# Nanobody design against Ribonuclease P protein component 4

Target, Ribonuclease P protein component 4: MDNKDAHRIAKKRIEYLLALAESEALRDNFLRGKRYVELARRIGLRTNTSMPKGFMYCRKCLNPLIPGKNCHVRLRSNRVVIHCHNCGNIKRIPYLKEKRKAKKCQGFQEPS

Starting nanobody, numbered sequentially along the chain: EVQLVESGGGLVQAGGSLRLSCVASGIDFSKNRMAWYRQPPGNERDWVATIYRTGTTYADSVKGRFTVSRDNAKNTLYLQMNSLEPEDTATYYCWDFDNEIWGQGTLVTVSS

Backbone model:
Amino acid sequence: MDNKDAHRIAKKRIEYLLALAESEALRDNFLRGKRYVELARRIGLRTNTSMPKGFMYCRKCLNPLIPGKNCHVRLRSNRVVIHCHNCGNIKRIPYLKEKRKAKKCQGFQEPS
Amino acid sequence: EVQLVESGGGLVQAGGSLRLSCVASGIDFSKNRMAWYRQPPGNERDWVATIYRTGTTYADSVKGRFTVSRDNAKNTLYLQMNSLEPEDTATYYCWDFDNEIWGQGTLVTVSS
């Protein structure tokens, strides 16, 4: 089994576990949901496979995040701000994809 | 490029119904976590509803009156709004958690 196969298998296992985590969190089974997130994260760390970008979980306490149940989501300063109600952690996602004409016209790389 | 375009907003009398649409382009969103938010005039953007692969969640203020759904063949997210009240007046936005993008919004005005 080569690295490509191992990574593909890990990605499928992660997706399966996160689907279970989401299903449990939707039924208010947050402890079980957290355990599935923990398992998925361990697989990802072992195999250098990143967690899917669109799965909402708290990076501090590893609870799956369900808006209106255990977190809330707000828009502030062109960022999506997610507050985890379990541990108080705050995740900020940049508001996506302002392609600025000035950046492109100047042709210079801006520091991040 | 991924884009979300909301439509279906307008003026409606209290007690009426309206269906909003959010059409995605540039991606297949069939497995994405999608949400509706609304921004009443002069206020923060508030969460309304989220659709997952395996379920839906609603804010208490709209539960029983609003239904989120999607048609994967048309790459379209819907919000069916029934029993509308003046307090539902807002610009409604769709949000794609997986791609982390907003639509441009569609205005709903509910007159008394």

None of these binders was made or tested, and every structure and binding effect is a computed prediction.

## Thr54→Ser + Gly55→Lys + Asn99→Phe

In the binder's CDR2, Thr54 grazed the target's helix at Glu22, Ser23 and Leu26, and Gly55 grazed Leu26. Asn99, in CDR3, had no steady contact. When the three changes were modeled, the complex was greatly destabilized. No reliable pose emerged, so no single change could be blamed, and the starting design remained the running best.

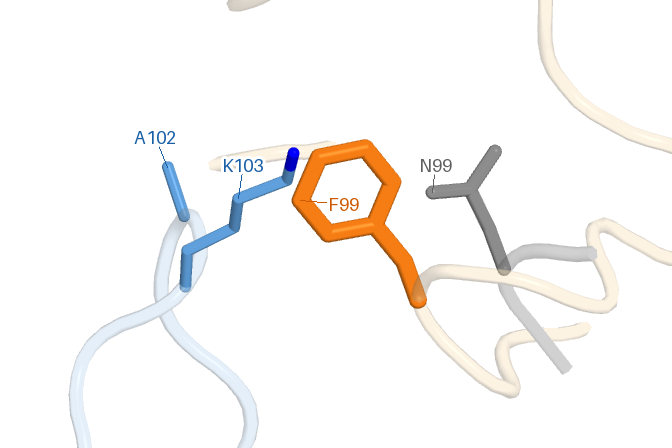
Asn99→Phe with target Ala102 and Lys103; close-ups show the old side chain in gray, the new one in orange and target residues in blue. Here and below, any dashes link polar atoms that lie close in one sampled model; some don't hold up in repeat predictions, and the text doesn't count them.

## Thr54→Ile

This candidate changed only Thr54, at the edge of the target's helix. Its predicted affinity was similar to that of the running best. Isoleucine packed against target Ser23 and Leu26, but the closer contact brought no clear benefit and was not kept.

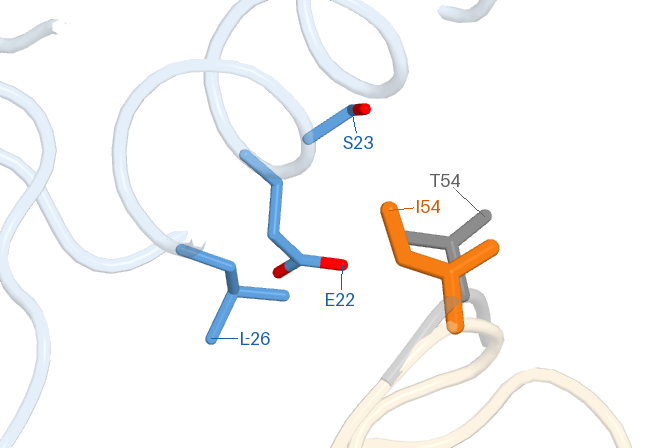
Thr54→Ile with target Glu22, Ser23 and Leu26.

## Tyr52→Arg

The binder's Tyr52, in CDR2, lay against target Glu22, Leu26 and Ile66. Bearing arginine there, the binder was predicted to bind far less strongly, and it had no dependable pose. Despite the nearby glutamate, a flexible, charged side chain was probably a poor replacement for a ring covering leucine and isoleucine.

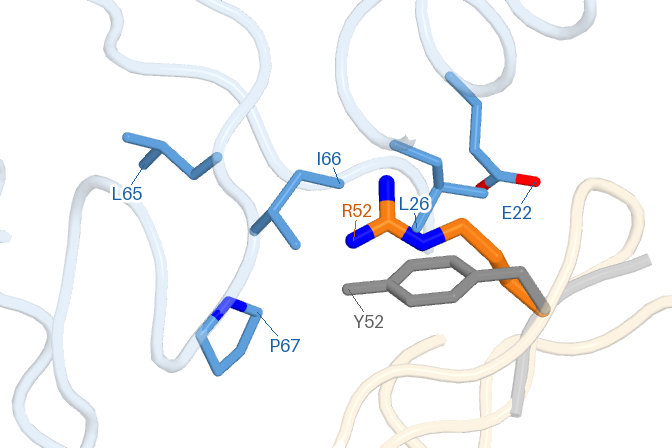
Tyr52→Arg, overlaid on the earlier design's pose, with target Glu22, Leu26, Leu65, Ile66 and Pro67.

## Arg33→Gly + Phe97→Leu

The binder's Arg33, in CDR1, formed a salt bridge with target Glu22 and rested on Phe55. Phe97, in CDR3, rested on target Met56. When both changes were modeled, the complex was strongly destabilized and could not be placed with confidence. Glycine may have loosened CDR1, or leucine may have covered Met56 poorly; the candidate did not separate these effects.

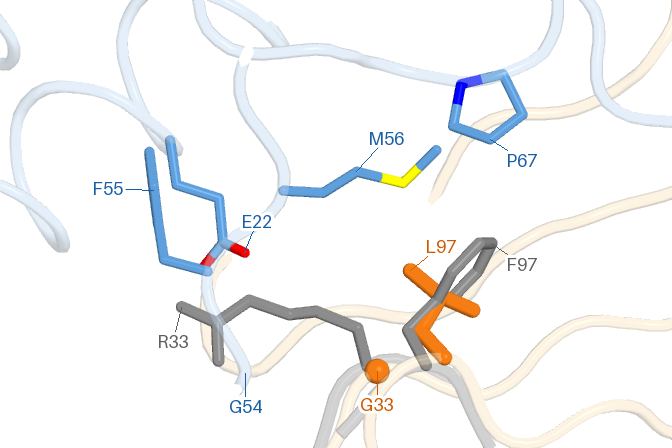
Arg33→Gly + Phe97→Leu with target Glu22, Gly54, Phe55, Met56 and Pro67.

## Phe97→Tyr

This change added a hydroxyl to the binder ring that sat on target Met56. Predicted affinity was higher, and the candidate became the running best. Tyr97 kept the Met56 contact, while the binder's framework Trp102 gained one with target Leu75. The hydroxyl had no evident hydrogen-bond partner, so it may have helped by adjusting how the neighboring residues sat.

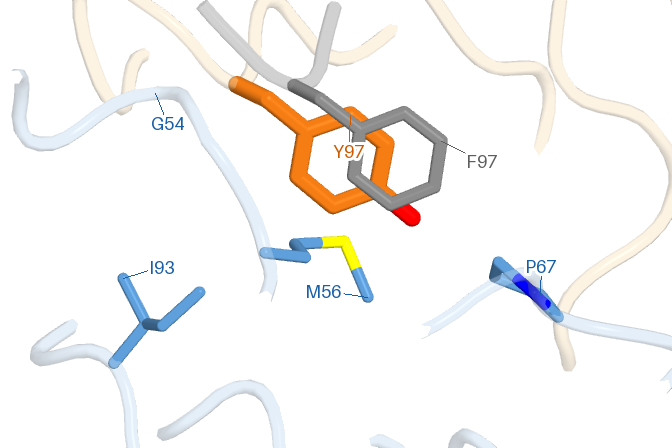
Phe97→Tyr with target Gly54, Met56, Pro67 and Ile93.

## Tyr52→Glu + Tyr97→Leu

Two binder rings were replaced: Tyr52, on target Glu22, Leu26 and Ile66, and Tyr97, on target Met56. With these substitutions, the binder was expected to bind much more weakly. No credible pose was found. Glutamate would have put a negative charge beside target Glu22 and a greasy patch, although leucine at 97, present in an earlier setback too, could also have been responsible.

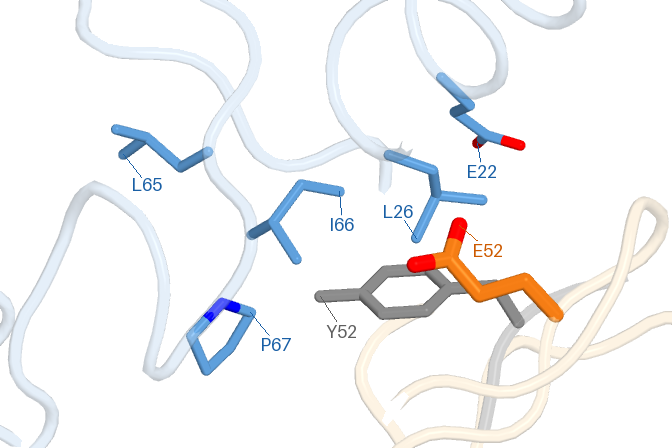
Tyr52→Glu with target Glu22, Leu26, Leu65, Ile66 and Pro67.

## Asn99→Gln

The binder's Asn99 had no lasting contact with the target. When the longer glutamine was modeled, the stability of the complex was essentially unaffected. Gln99 only brushed target Leu96, while binder Glu44 and Glu100 gained packing on target Arg76 and Lys53, respectively. Position 99 appeared peripheral, and asparagine stayed.

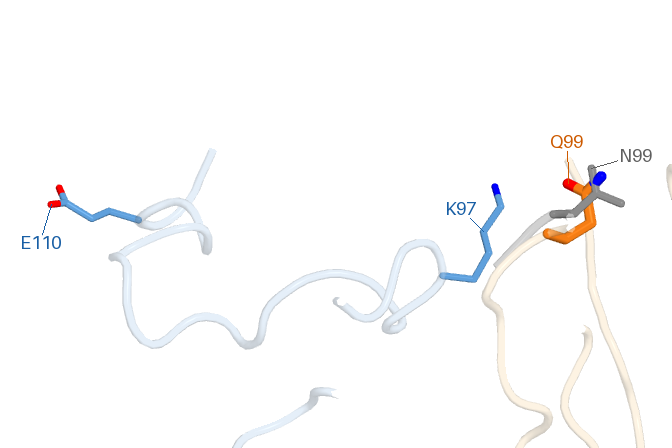
Asn99→Gln with target Lys97 and Glu110.

## Tyr52→Phe

This change removed the hydroxyl from the binder ring lying on target Glu22, Leu26 and Ile66. Computed affinity rose above that of the running best, and Phe52 was carried forward. It kept those contacts and also reached target Met56. A plain ring probably settled better into this largely nonpolar patch, consistent with the poor showing of both candidates that carried a charge here.

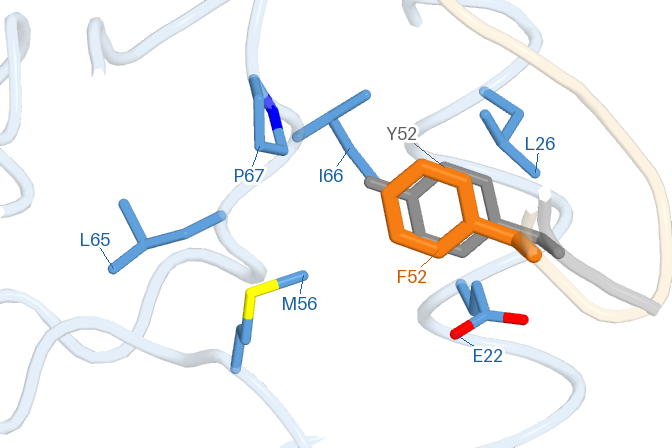
Tyr52→Phe with target Glu22, Leu26, Met56, Leu65, Ile66 and Pro67.

## Arg33→Tyr

In the running best, Arg33 paired with target Glu22 and lay against Gly54 and Phe55. Bearing tyrosine instead, the binder was predicted to bind with about the same strength. Tyr33 packed on all three residues and hydrogen-bonded to Glu22, as did the binder's Thr54. The new bonds might have offset the lost salt bridge, or the bridge might have mattered little. Arginine was retained.

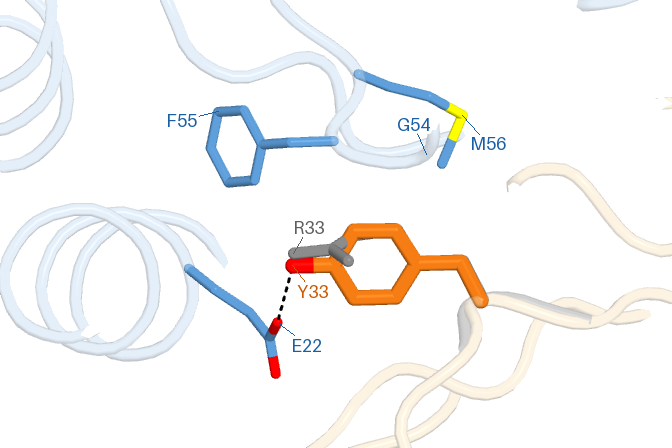
Arg33→Tyr with target Glu22, Gly54, Phe55 and Met56.

## Arg33→Ala

This candidate trimmed away the binder side chain that reached target Glu22, Gly54 and Phe55. When it was modeled, the complex was about as stable as before. Ala33 merely grazed target Met56, which suggested that the salt bridge contributed little overall. It also cast suspicion on Leu97 in the earlier Arg33→Gly + Phe97→Leu pair, though glycine might behave differently from alanine. The running best was unchanged.

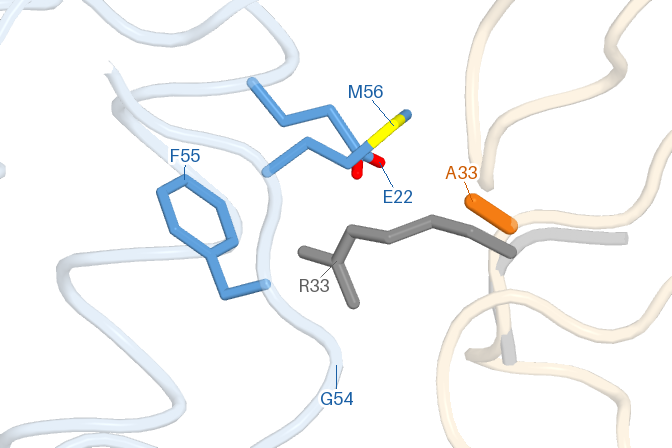
Arg33→Ala with target Glu22, Gly54, Phe55 and Met56.

## Glu100→Asp

The binder's Glu100, in CDR3, packed on target Lys53 and Ile93 and formed a salt bridge with the lysine. The aspartate variant's predicted affinity was far lower. The pose shifted, leaving Asp100 in only faint contact with target Pro94, Tyr95 and Leu96. Binder Phe52 lost target Met56, binder Trp95 lost target Ile93, and binder Arg33 exchanged packing on target Gly54 for a hydrogen bond to its backbone. Since the charge was unchanged, the shorter reach was the likely cause.

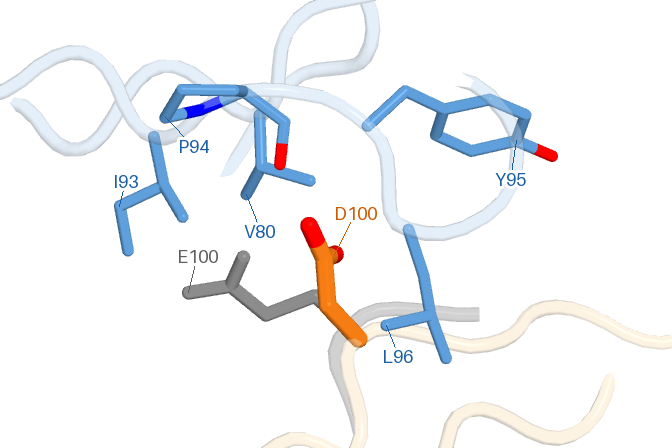
Glu100→Asp, with the old binder overlaid on the new pose, beside target Val80, Ile93, Pro94, Tyr95 and Leu96.

## Trp95→Phe + Glu100→Lys

In CDR3, Trp95 lay on the target's strand residues Val80 and Ile93, while Glu100 touched Ile93 and paired with Lys53. Bearing both substitutions, the binder was predicted to bind more strongly, and it became the running best.

Phe95 packed on target Val80 and Tyr95. Lys100 lay along target Ile93 and Tyr95 and made a backbone-to-backbone hydrogen bond with Leu96, while binder Trp102 lost target Val80. Neither change could be credited alone. Still, the gain came despite a charge reversal, suggesting that length mattered more at position 100 than the salt bridge did.

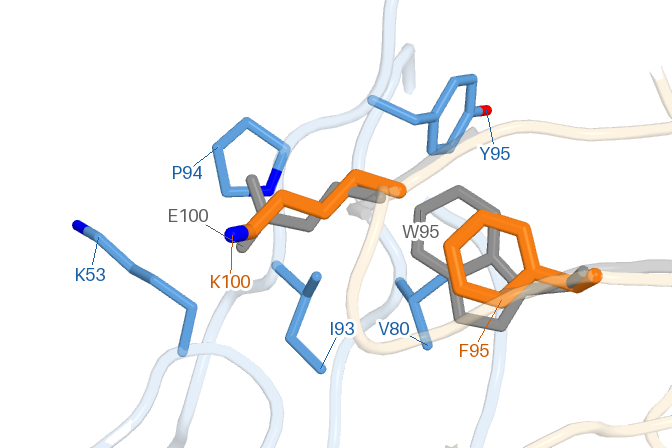
Trp95→Phe + Glu100→Lys with target Lys53, Val80, Ile93, Pro94 and Tyr95.

## Phe95→Thr

The binder's Phe95 sat against target Val80 and Tyr95. When threonine was modeled in its place, the complex was destabilized. Thr95 made no steady contact; binder Arg33 also lost its packing on target Gly54 and Phe55, and Phe52 its packing on Met56. A small polar side chain probably could not fill the space that either aromatic residue had occupied, so Phe95 stayed.

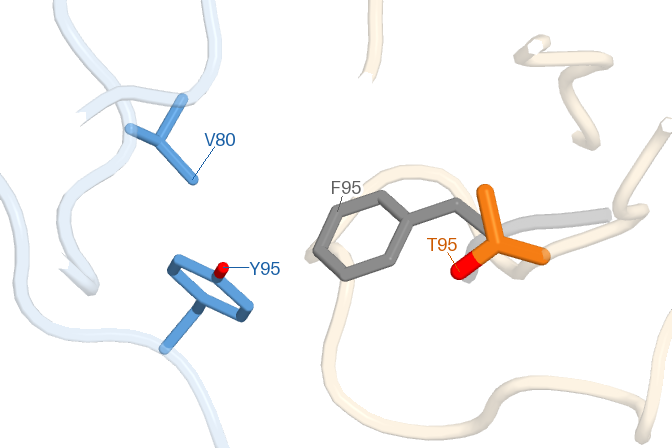
Phe95→Thr with target Val80 and Tyr95.

## Arg53→Ala

The binder's Arg53, in CDR2, lightly touched target Ala19 and Glu22. The alanine variant had a computed affinity close to that of the running best. Ala53 had no persistent contact, implying that the arginine added little. The change was not adopted.

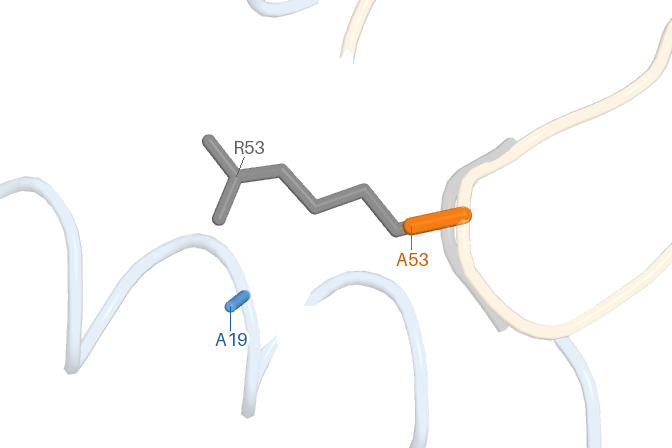
Arg53→Ala with target Ala19.

## Gly55→Tyr + Tyr58→Leu + Asp98→Ser

In CDR2, Gly55 skimmed target Leu26 and Tyr58 had no steady contact. In CDR3, Asp98 rested on target Gly54. With all three substitutions, the binder was predicted to bind far less strongly, and its pose was unresolved. Both candidates that replaced Gly55 fared badly, perhaps because the loop needed glycine's backbone freedom, but each carried other changes as well.

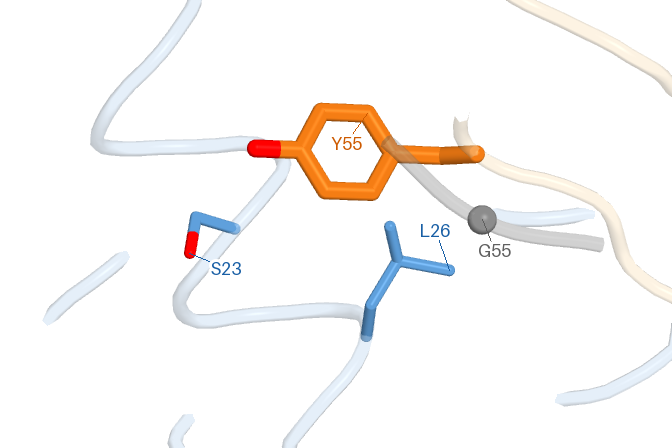
Gly55→Tyr with target Ser23 and Leu26.

## Tyr97→Phe

By this stage the binder's Tyr97 touched target Ile93 as well as Met56. When the return to phenylalanine was modeled, the complex was greatly destabilized. Phe97 held only Met56, binder Thr57 lost its packing on target Lys69, and binder Trp102 lost target Leu75. The Leu75 contact had arrived with tyrosine and now left with it, supporting the idea that the hydroxyl helped seat the surrounding interface. Tyr97 was kept.

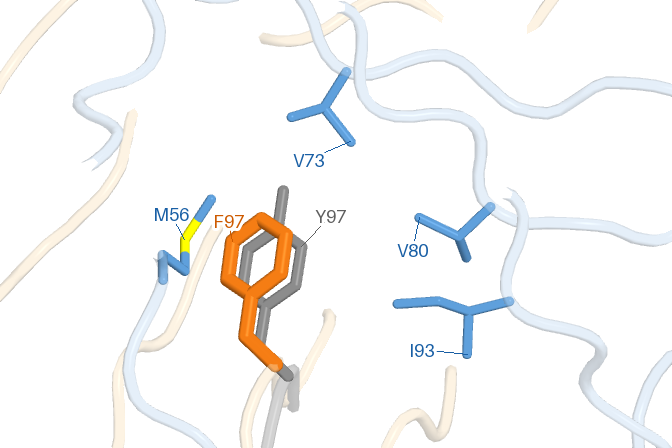
Tyr97→Phe with target Met56, Val73, Val80 and Ile93.

## Thr54→Val + Thr57→Asn + Asp98→Arg

The binder's Thr54 grazed target Ser23 and Leu26, and Asp98 lay on target Gly54. Thr57, in CDR2, packed on target Lys69 and hydrogen-bonded to the backbone of Pro67. The triple variant's predicted affinity was higher, and all three changes were kept.

Val54 packed on the target's helix at Ala19, Glu22 and Ser23. Asn57 preserved both of threonine's interactions and added target Ile66, and Arg98 lay against target Lys53. Binder Arg33 lost its packing on target Gly54, and binder Trp47 lost target Val73. Fuller CDR2 packing may have helped, but no change was isolated, and isoleucine at 54 had earlier added packing without benefit.

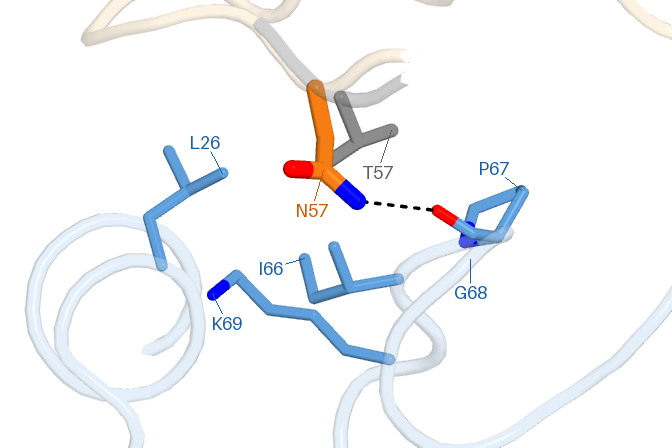
Thr57→Asn with target Leu26, Ile66, Pro67, Gly68 and Lys69.

## The resulting design

The best design overall carried Tyr52→Phe + Thr54→Val + Thr57→Asn + Trp95→Phe + Phe97→Tyr + Asp98→Arg + Glu100→Lys. It was predicted to bind far better than the starting nanobody, with a confidently modeled interface.

Final sequence: EVQLVESGGGLVQAGGSLRLSCVASGIDFSKNRMAWYRQPPGNERDWVATIFRVGTNYADSVKGRFTVSRDNAKNTLYLQMNSLEPEDTATYYCFDYRNKIWGQGTLVTVSS

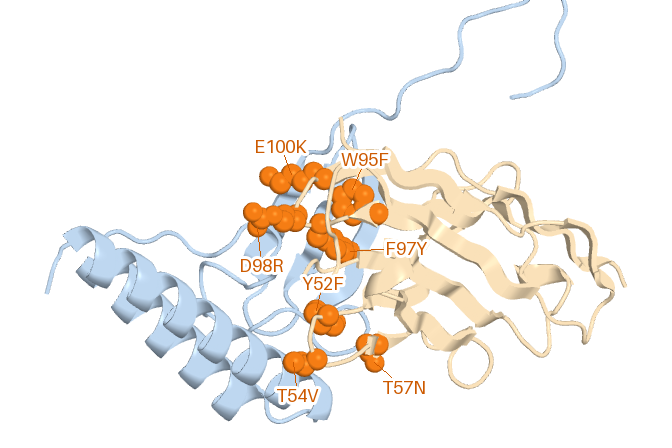
The whole final complex, with the target in pale blue, the binder in pale orange and side chains that differ from the start as orange spheres.

## What the target wants from a binder

The predictions favored aromatic rings over the target's nonpolar surfaces, with the choice of ring depending on the site. Binder position 52 did best with phenylalanine, against target Glu22, Leu26, Met56 and Ile66. Position 97 did best with tyrosine, against target Met56 and Ile93, and position 95 suited an aromatic side chain over target Val80.

Around these rings, the models favored a long side chain at binder position 100, beside target Ile93 and Tyr95. They also accommodated Val54 on the target's helix, Asn57 bonded to the backbone of target Pro67, and Arg98, though only as a set. The binder's framework completed the interface, with Tyr37, Arg45 and Trp102 around target Leu75 and Trp47 on target Pro67 and Gly68. These framework residues were never varied.

Salt bridges were a poor guide to predicted affinity: binder Arg33 could be replaced without clear cost, and Glu100's bridge was lost in an improved design. Positions 53 and 99 also tolerated the single changes tried. The predictions argued against a charge at binder position 52, a small polar residue at 95, loss of the hydroxyl at 97 and a shortened side chain at 100. Leucine at 97 and replacements for Gly55 also looked risky, although they appeared only alongside other changes.